# Changing a minibinder against ribonuclease VapC

Target, the bacterial ribonuclease VapC: MSRAVLDASALLALLNQEVGAEKVAPFLADAAISTVNLAEVVTRLALAGMPESAIREVLNVLPLETVLFDVEQSIEVGLLAPATRPSGLSLGDRVCLVLARRLDATAVTADQAWADIDAGVSVKLIR

Starting binder, 93 residues: DNDKIIEYILAVLDILLDVVDLIMKFKEKNGKLSPKMKKILEELKEAIKKQKKEFKDEDDDEKIYKEFEKLLKFIKKLFKELAEEEKKKKKKK

The binder meets the target with its first and third helices. Helix 1 runs along a largely nonpolar surface that includes the target's Leu14, Ala25, Pro26, Ala54 and Val58. Helix 3 passes over the target's Glu57, Asn60, Val61 and Pro63 and ends near its Ala29 and Asp30.

All structures and effects on binding described here come from computation rather than experiment. Each trial starts from the best design so far and is compared with it.

## Trial 1: Tyr8→Lys

The binder's Tyr8, in helix 1, rests against the target's Pro51, Ser53 and Ala54. With lysine there, predicted affinity falls sharply, and the binder has no reliable placement. A flexible, charged chain probably cannot replace the ring's broad contact in this starting design. The change is dropped.

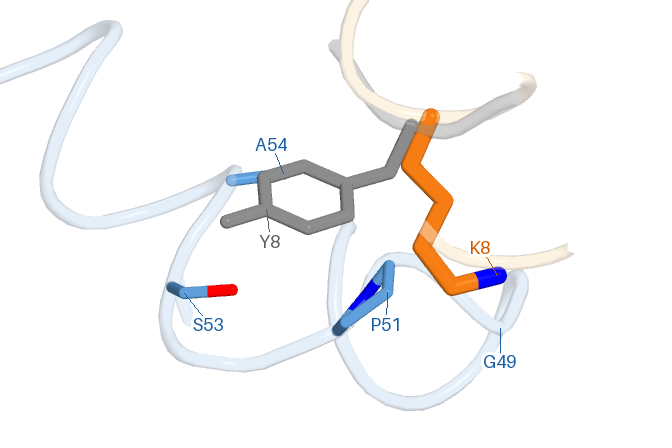
Tyr8→Lys, overlaid on the earlier pose near the target's Pro51, Ser53 and Ala54, with the old side chain gray, the new one orange and target residues blue. Each close-up shows one of several predicted models, with close polar atoms joined by dashes; some don't hold up in repeat predictions, and the text doesn't count them.

## Trial 2: Phe68→Tyr

In helix 3, the binder's Phe68 only grazes the target's Glu57. Adding a hydroxyl to the ring is predicted to impair binding, and the change is dropped. The modelled complex is too uncertain to show why.

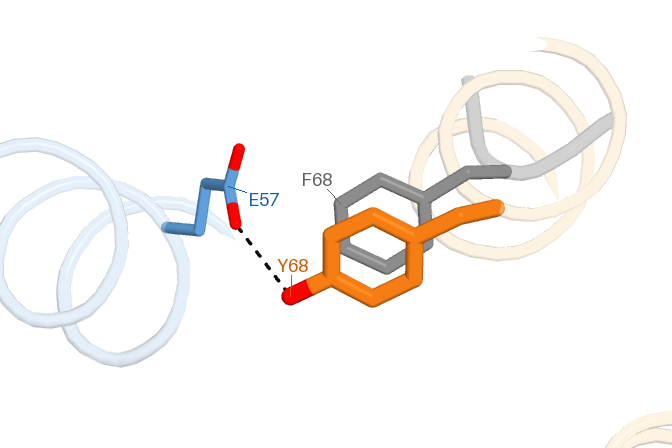
Phe68→Tyr beside the target's Glu57.

## Trial 3: Phe79→Leu and Lys90→Glu

The binder's Phe79 lies against the target's Val61 and Pro63, while its Lys90 forms a salt bridge with the target's Asp30. Predicted affinity falls steeply, and neither change is kept. No dependable pose emerges. Leucine covers less surface than phenylalanine, and glutamate would repel Asp30, so either could be responsible.

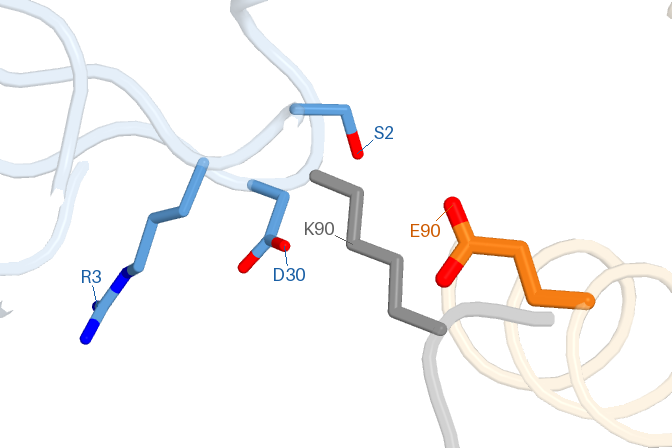
Lys90→Glu, overlaid on the earlier pose near the target's Ser2, Arg3 and Asp30.

## Trial 4: Phe79→Tyr and Leu82→Thr

The binder's Phe79, over the target's Val61 and Pro63, gains a hydroxyl, and its Leu82, which brushes the target's Ala29, becomes threonine. The pair is predicted to impair binding severely and is discarded. The binder's position is again uncertain. The hydroxyl may suit a nonpolar patch poorly, or threonine, which branches at its beta carbon, may weaken the helix.

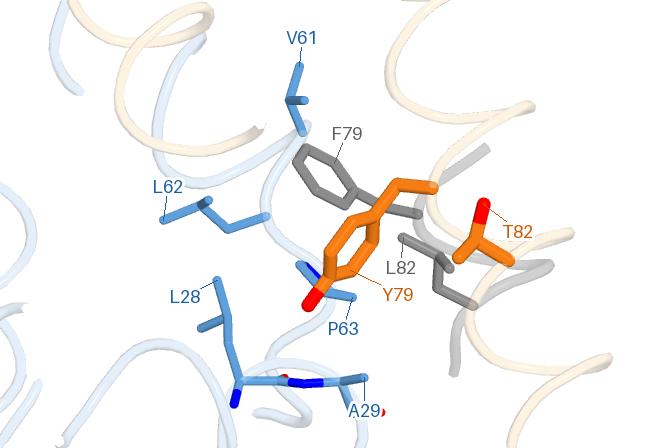
Phe79→Tyr and Leu82→Thr, overlaid on the earlier pose near the target's Ala29, Val61 and Pro63.

## Trial 5: Phe26→Glu

The binder's Phe26 leans on the target's Pro26. With glutamate, predicted affinity falls and the pose becomes unreliable, so phenylalanine stays. One plausible cause is the negative charge, placed beside a nonpolar ring and near the target's Glu22.

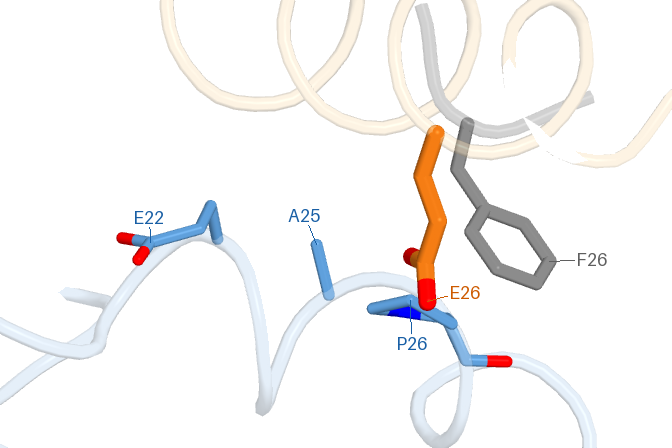
Phe26→Glu, overlaid on the earlier pose near the target's Glu22, Ala25 and Pro26.

## Trial 6: Leu82→Phe and Glu86→Tyr

Both binder positions face the target's Ala29, which Leu82 touches lightly and Glu86 more fully. Together the changes are predicted to improve binding, and both are carried forward.

Phe82 now sits firmly against Ala29, and Tyr86 covers Ala29 and Asp30. The binder's Lys27 also reaches the target's Pro26, and its Lys87 reaches Asp30. Larger rings may cover this loop better, and removing a carboxylate near Asp30 may relieve repulsion, but the two changes cannot be credited separately.

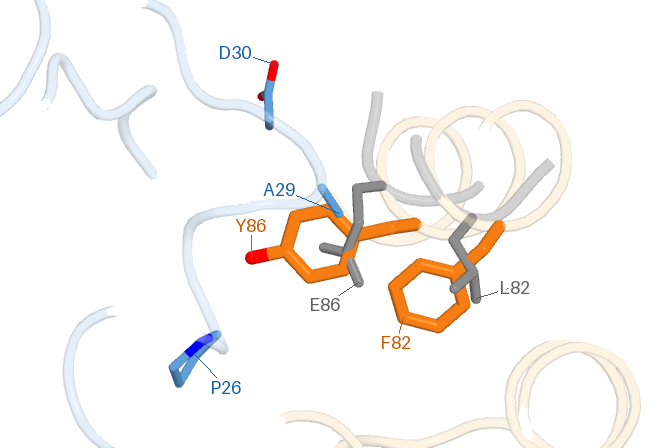
Leu82→Phe and Glu86→Tyr with the target's Pro26, Ala29 and Asp30.

## Trial 7: Asp59→Pro

Asp59 belongs to a binder loop and has no lasting contact with the target. Proline brings a large fall in predicted affinity, with no trustworthy pose, and is rejected. Interface contacts do not explain this. Proline restricts the backbone, so it might disturb the turn that positions the helices.

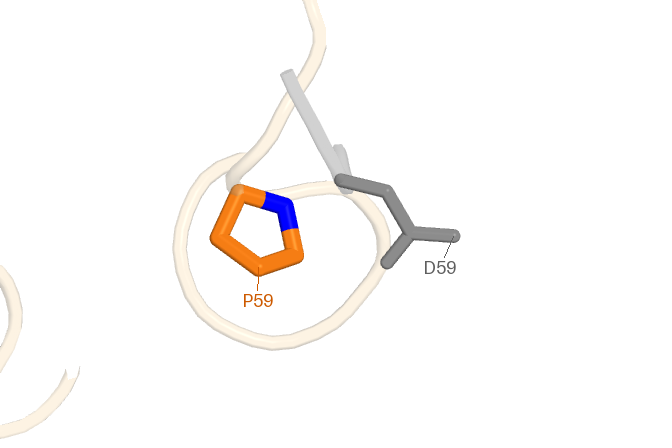
Asp59→Pro, overlaid on the earlier pose, with no target residue close enough to draw.

## Trial 8: Val12→Met and Phe26→Arg

The binder's Val12 nestles against the target's Ala54 and Val58, and its Phe26 contacts the target's Pro26. These changes are predicted to impair binding greatly, so both are dropped. The complex is poorly defined. Methionine may be too long for valine's space, or a charged side chain may again be unwelcome at position 26.

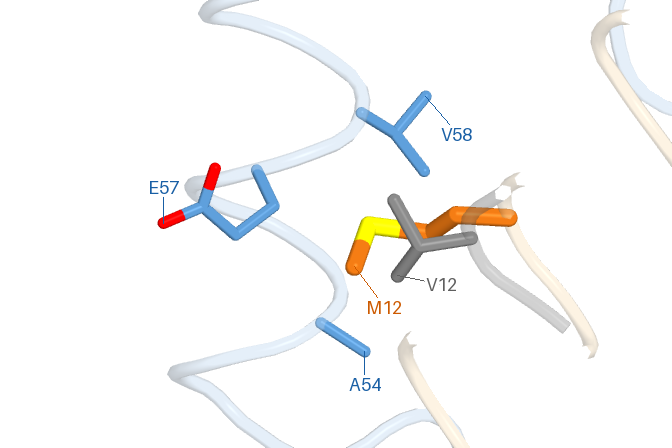
Val12→Met near the target's Ala54, Glu57 and Val58.

## Trial 9: Ala83→Ile

The binder's Ala83 presents its methyl group to the target's Ala29. Predicted affinity falls a long way with isoleucine, and alanine is retained. Although no reliable pose is available, crowding is a likely reason: where a helix passes close to the target, a branched side chain can hold the surfaces apart.

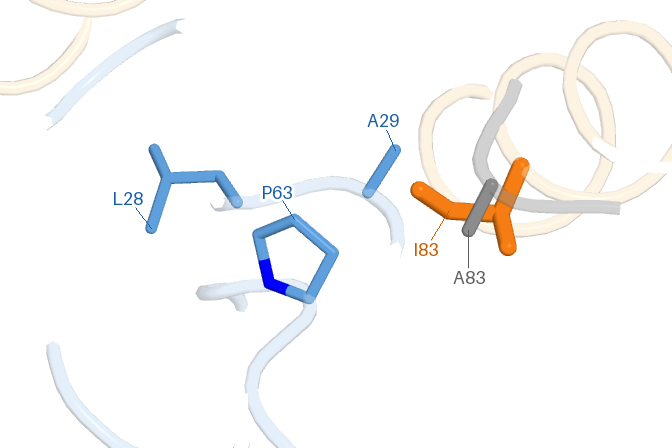
Ala83→Ile near the target's Leu28, Ala29 and Pro63.

## Trial 10: Lys27→Met

In the best design so far, the binder's Lys27 lies against the target's Pro26. Predicted affinity rises with methionine, which is kept.

Met27 holds the same contact, and the binder's Phe26 now also touches the target's Glu22. Methionine offers a long, flexible chain without lysine's charge, which probably makes it a better partner for the proline ring.

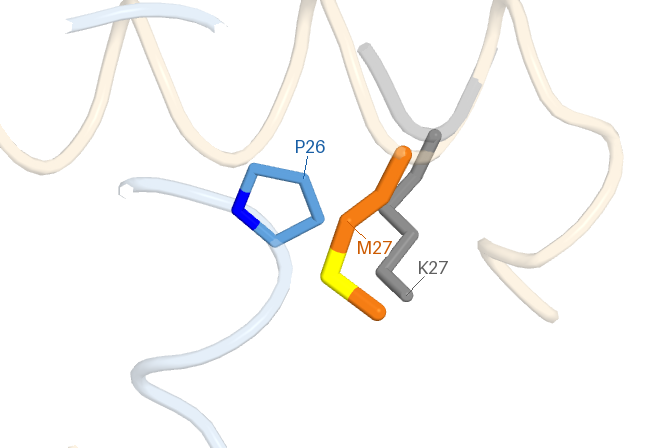
Lys27→Met beside the target's Pro26.

## Trial 11: Val12→Thr and Phe82→Met

The binder's Val12 contacts the target's Ala54 and Val58, and its Phe82 contacts the target's Ala29. The result is a large fall in predicted affinity, and neither change survives.

Thr12 only skims Ala54, Glu57 and Val58, while Met82 still reaches Ala29. The binder's Ile15 gains the target's Met50, but its Phe26 loses the target's Glu22 and its Met27 loses Pro26. Threonine has valine's shape with a hydroxyl replacing a methyl, so added polarity may loosen helix 1. Losing the ring at position 82 could also contribute.

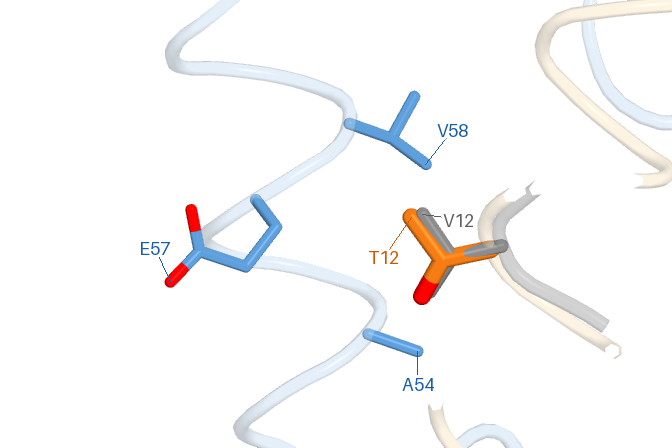
Val12→Thr near the target's Ala54, Glu57 and Val58.

## Trial 12: Leu16→Lys and Lys32→Leu

The binder's Leu16 sits against the target's Val61, and Lys32, in a binder loop, touches the target's Met1. This exchange is predicted to impair binding badly and is not kept. The binder finds no convincing position. Burying a charge among nonpolar side chains is costly, which makes Lys16 the likelier cause, though it is not tested alone.

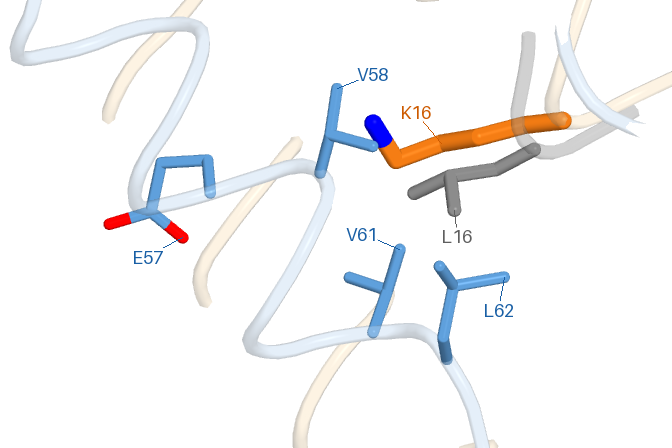
Leu16→Lys near the target's Glu57, Val58, Val61 and Leu62.

## Trial 13: Asp18→Asn and Ala83→Ser

The binder's Asp18 touches the target's Gln17, and its Ala83 touches the target's Ala29. Predicted affinity rises, and both changes join the best design so far.

Asn18 adds a hydrogen bond to Gln17, and Ser83 forms one with the backbone of Ala29. Each gains a hydrogen-bond donor with little change in size, and either may account for the improvement. The contrast with isoleucine suggests that position 83 accepts polarity more readily than bulk.

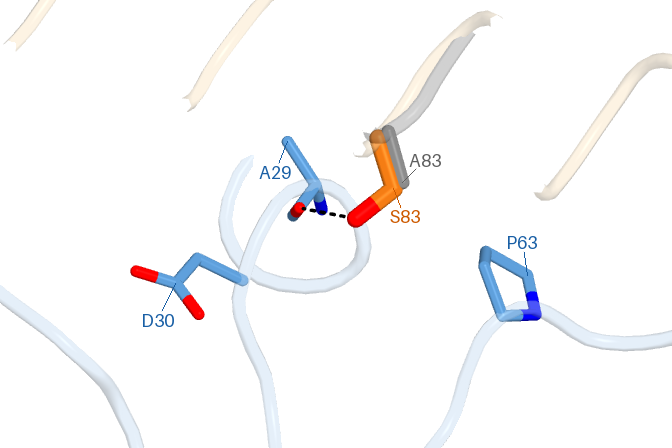
Ala83→Ser with the target's Ala29, Asp30 and Pro63.

## Trial 14: Asp14→Asn

The binder's Asp14 is in helix 1 but makes no persistent contact with the target. Predicted affinity is essentially unchanged, and aspartate stays. Asn14 also finds no partner, which probably explains why removing this charge matters so little.

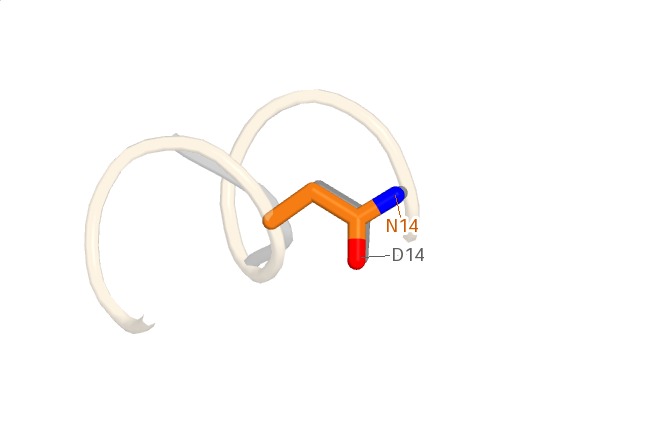
Asp14→Asn, with no target residue close enough to draw.

## Trial 15: Asn18→Ser and Phe79→Ser

The binder's Asn18 hydrogen-bonds to the target's Gln17, and its Phe79 now lies against the target's Leu62 and Pro63. With two serines, predicted affinity falls drastically, and both are rejected. The pose is uncertain, but Ser18 may be too short to reach Gln17, and Ser79 would leave nonpolar surface uncovered. Every replacement of Phe79 has fared poorly, although always alongside another change.

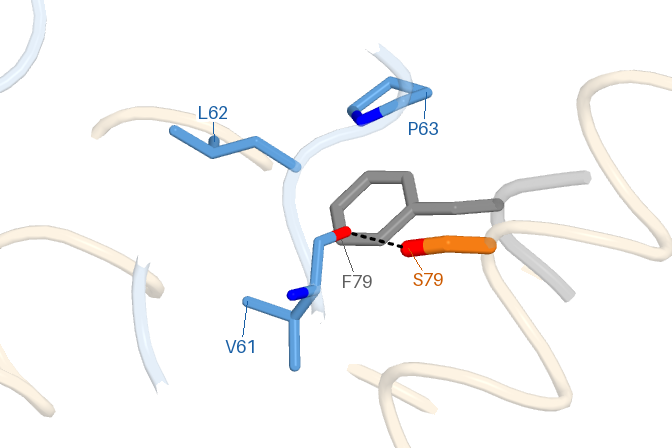
Phe79→Ser near the target's Val61, Leu62 and Pro63.

## Trial 16: Phe26→Thr

The binder's Phe26 contacts the target's Glu22 and Pro26. Threonine is predicted to improve binding and is carried forward.

Thr26 touches the same residues, so the contacts alone do not explain the gain. Evidently a ring is not required here. A compact, uncharged side chain may fit more comfortably, which would also agree with the poorer results for glutamate and arginine in earlier designs.

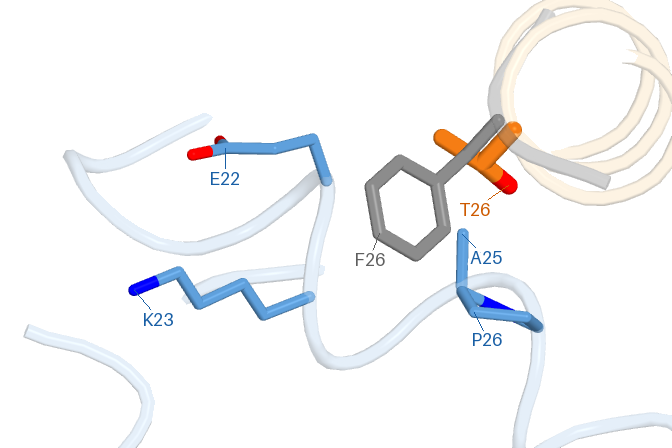
Phe26→Thr near the target's Glu22, Lys23, Ala25 and Pro26.

## Trial 17: Tyr8→Lys, Ile23→Thr and Phe68→Tyr

By now the binder's Tyr8 hydrogen-bonds to the target's Ser53 and Glu57 and rests against Ser53 and Ala54. The binder's Ile23 contacts the target's Ala25 and Leu28, and its Phe68 contacts Glu57. Predicted affinity rises, and all three changes are kept.

Lys8 retains the hydrogen bond to Ser53 and the contact with Ala54, and forms a salt bridge with Glu57. Tyr68 hydrogen-bonds to that same glutamate. Thr23 only brushes Ala25 and Leu28, while the binder's Phe79 regains the target's Val61.

Lys8 and Tyr68 were each predicted to impair binding when tried alone in the starting design. Perhaps they work together around Glu57, or the intervening changes hold the binder where these polar groups can pair. Thr23 may contribute too. A change's effect can depend on the design that receives it.

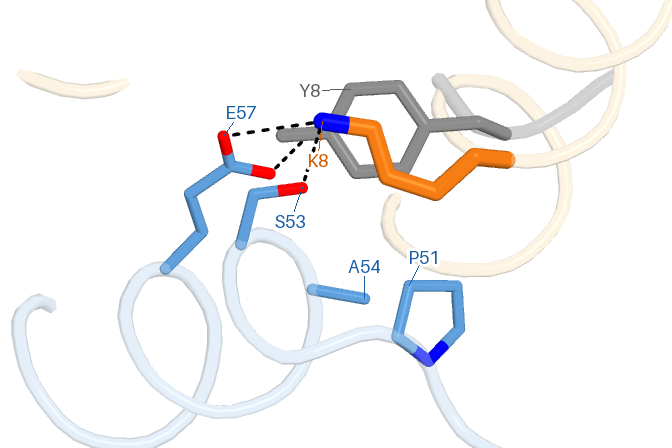
Tyr8→Lys with the target's Pro51, Ser53, Ala54 and Glu57.

## Trial 18: Ser83→Ala, Tyr86→Asn and Lys90→Ala

The binder's Ser83 hydrogen-bonds to the backbone of the target's Ala29, Tyr86 covers Ala29 and Asp30, and Lys90 forms a salt bridge with Asp30. Predicted affinity holds about level, and the best design so far stands.

Ala83 lightly touches Ala29 and Pro63, Asn86 keeps only Ala29, and Ala90 loses contact. The binder's Lys87 also gives up its salt bridge with Asp30. The contacts would suggest a loss, so these interactions may be worth little at this stage, perhaps because water competes for them.

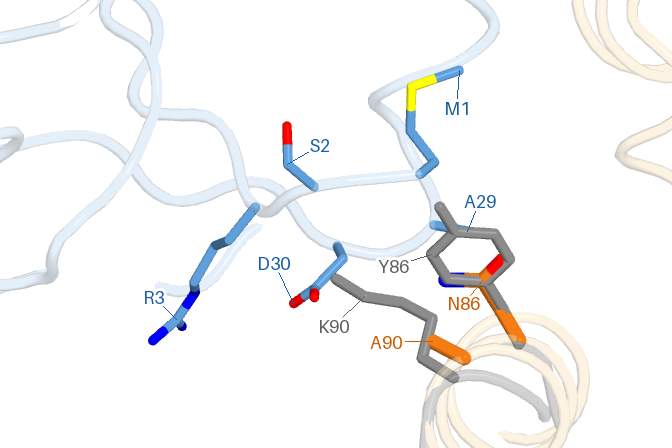
Tyr86→Asn and Lys90→Ala near the target's Arg3, Ala29 and Asp30.

## Trial 19: Lys29→Glu

The binder's Lys29, in helix 1, has no stable partner on the target. Reversing its charge makes no appreciable difference to predicted affinity, and lysine remains. Glu29 does not engage the target either, consistent with a position outside the interface.

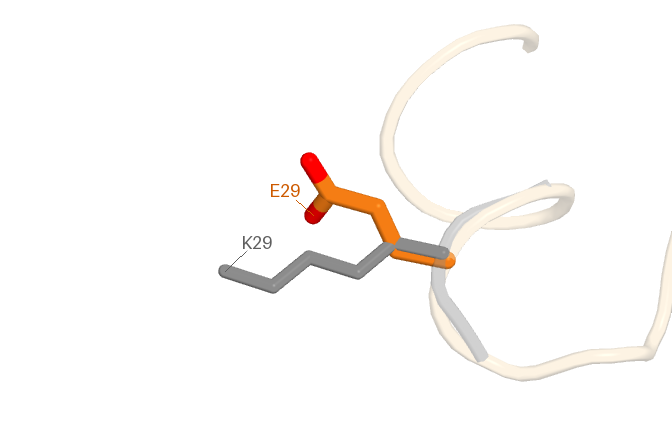
Lys29→Glu, with no target residue close enough to draw.

## The final design

The best design overall comes from trial 17. Its predicted affinity is far above that of the start, and its interface is modelled with confidence. It carries Tyr8→Lys, Asp18→Asn, Ile23→Thr, Phe26→Thr, Lys27→Met, Phe68→Tyr, Leu82→Phe, Ala83→Ser and Glu86→Tyr.

Final binder: DNDKIIEKILAVLDILLNVVDLTMKTMEKNGKLSPKMKKILEELKEAIKKQKKEFKDEDDDEKIYKEYEKLLKFIKKLFKEFSEEYKKKKKKK

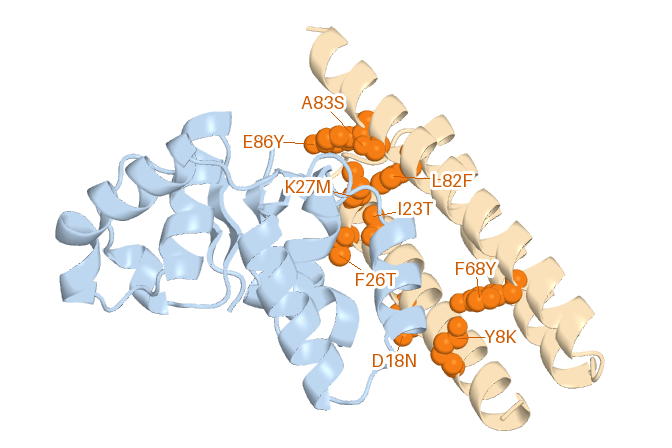
The final complex, with the target pale blue, the binder pale orange and side chains that differ from the start as orange spheres.

## What this target wants from a binder

The predictions favor a nonpolar center. The binder's Val12, Ile15, Leu16, Leu72, Ile75 and Phe79 cover the target's Ala54, Val58, Val61, Leu62 and Pro63, while its Val19 and Leu22 extend the contact toward the target's Leu14 and Ala25. Of these, only positions 12, 16 and 79 were varied, always with a second change and always with large predicted losses.

Around that center, the predictions favor side chains matched to their neighbors. Compact, uncharged Thr26 and nonpolar Met27 suit the target's Pro26, and each is supported by a single change. Support for the rest comes from combinations: Asn18 for the target's Gln17, Phe82 and Tyr86 near its Ala29, and Lys8 with Tyr68 for its Glu57, the last pair only in the already improved design. Position 83 does best small, as serine or alanine, and the salt bridges to the target's Asp30 appear dispensable in the final design.

The predictions argue against bulk at binder position 83, proline at 59 and charge at 26. Less directly, they argue against polar replacements at 12 and 16 and against giving up the phenylalanine at 79.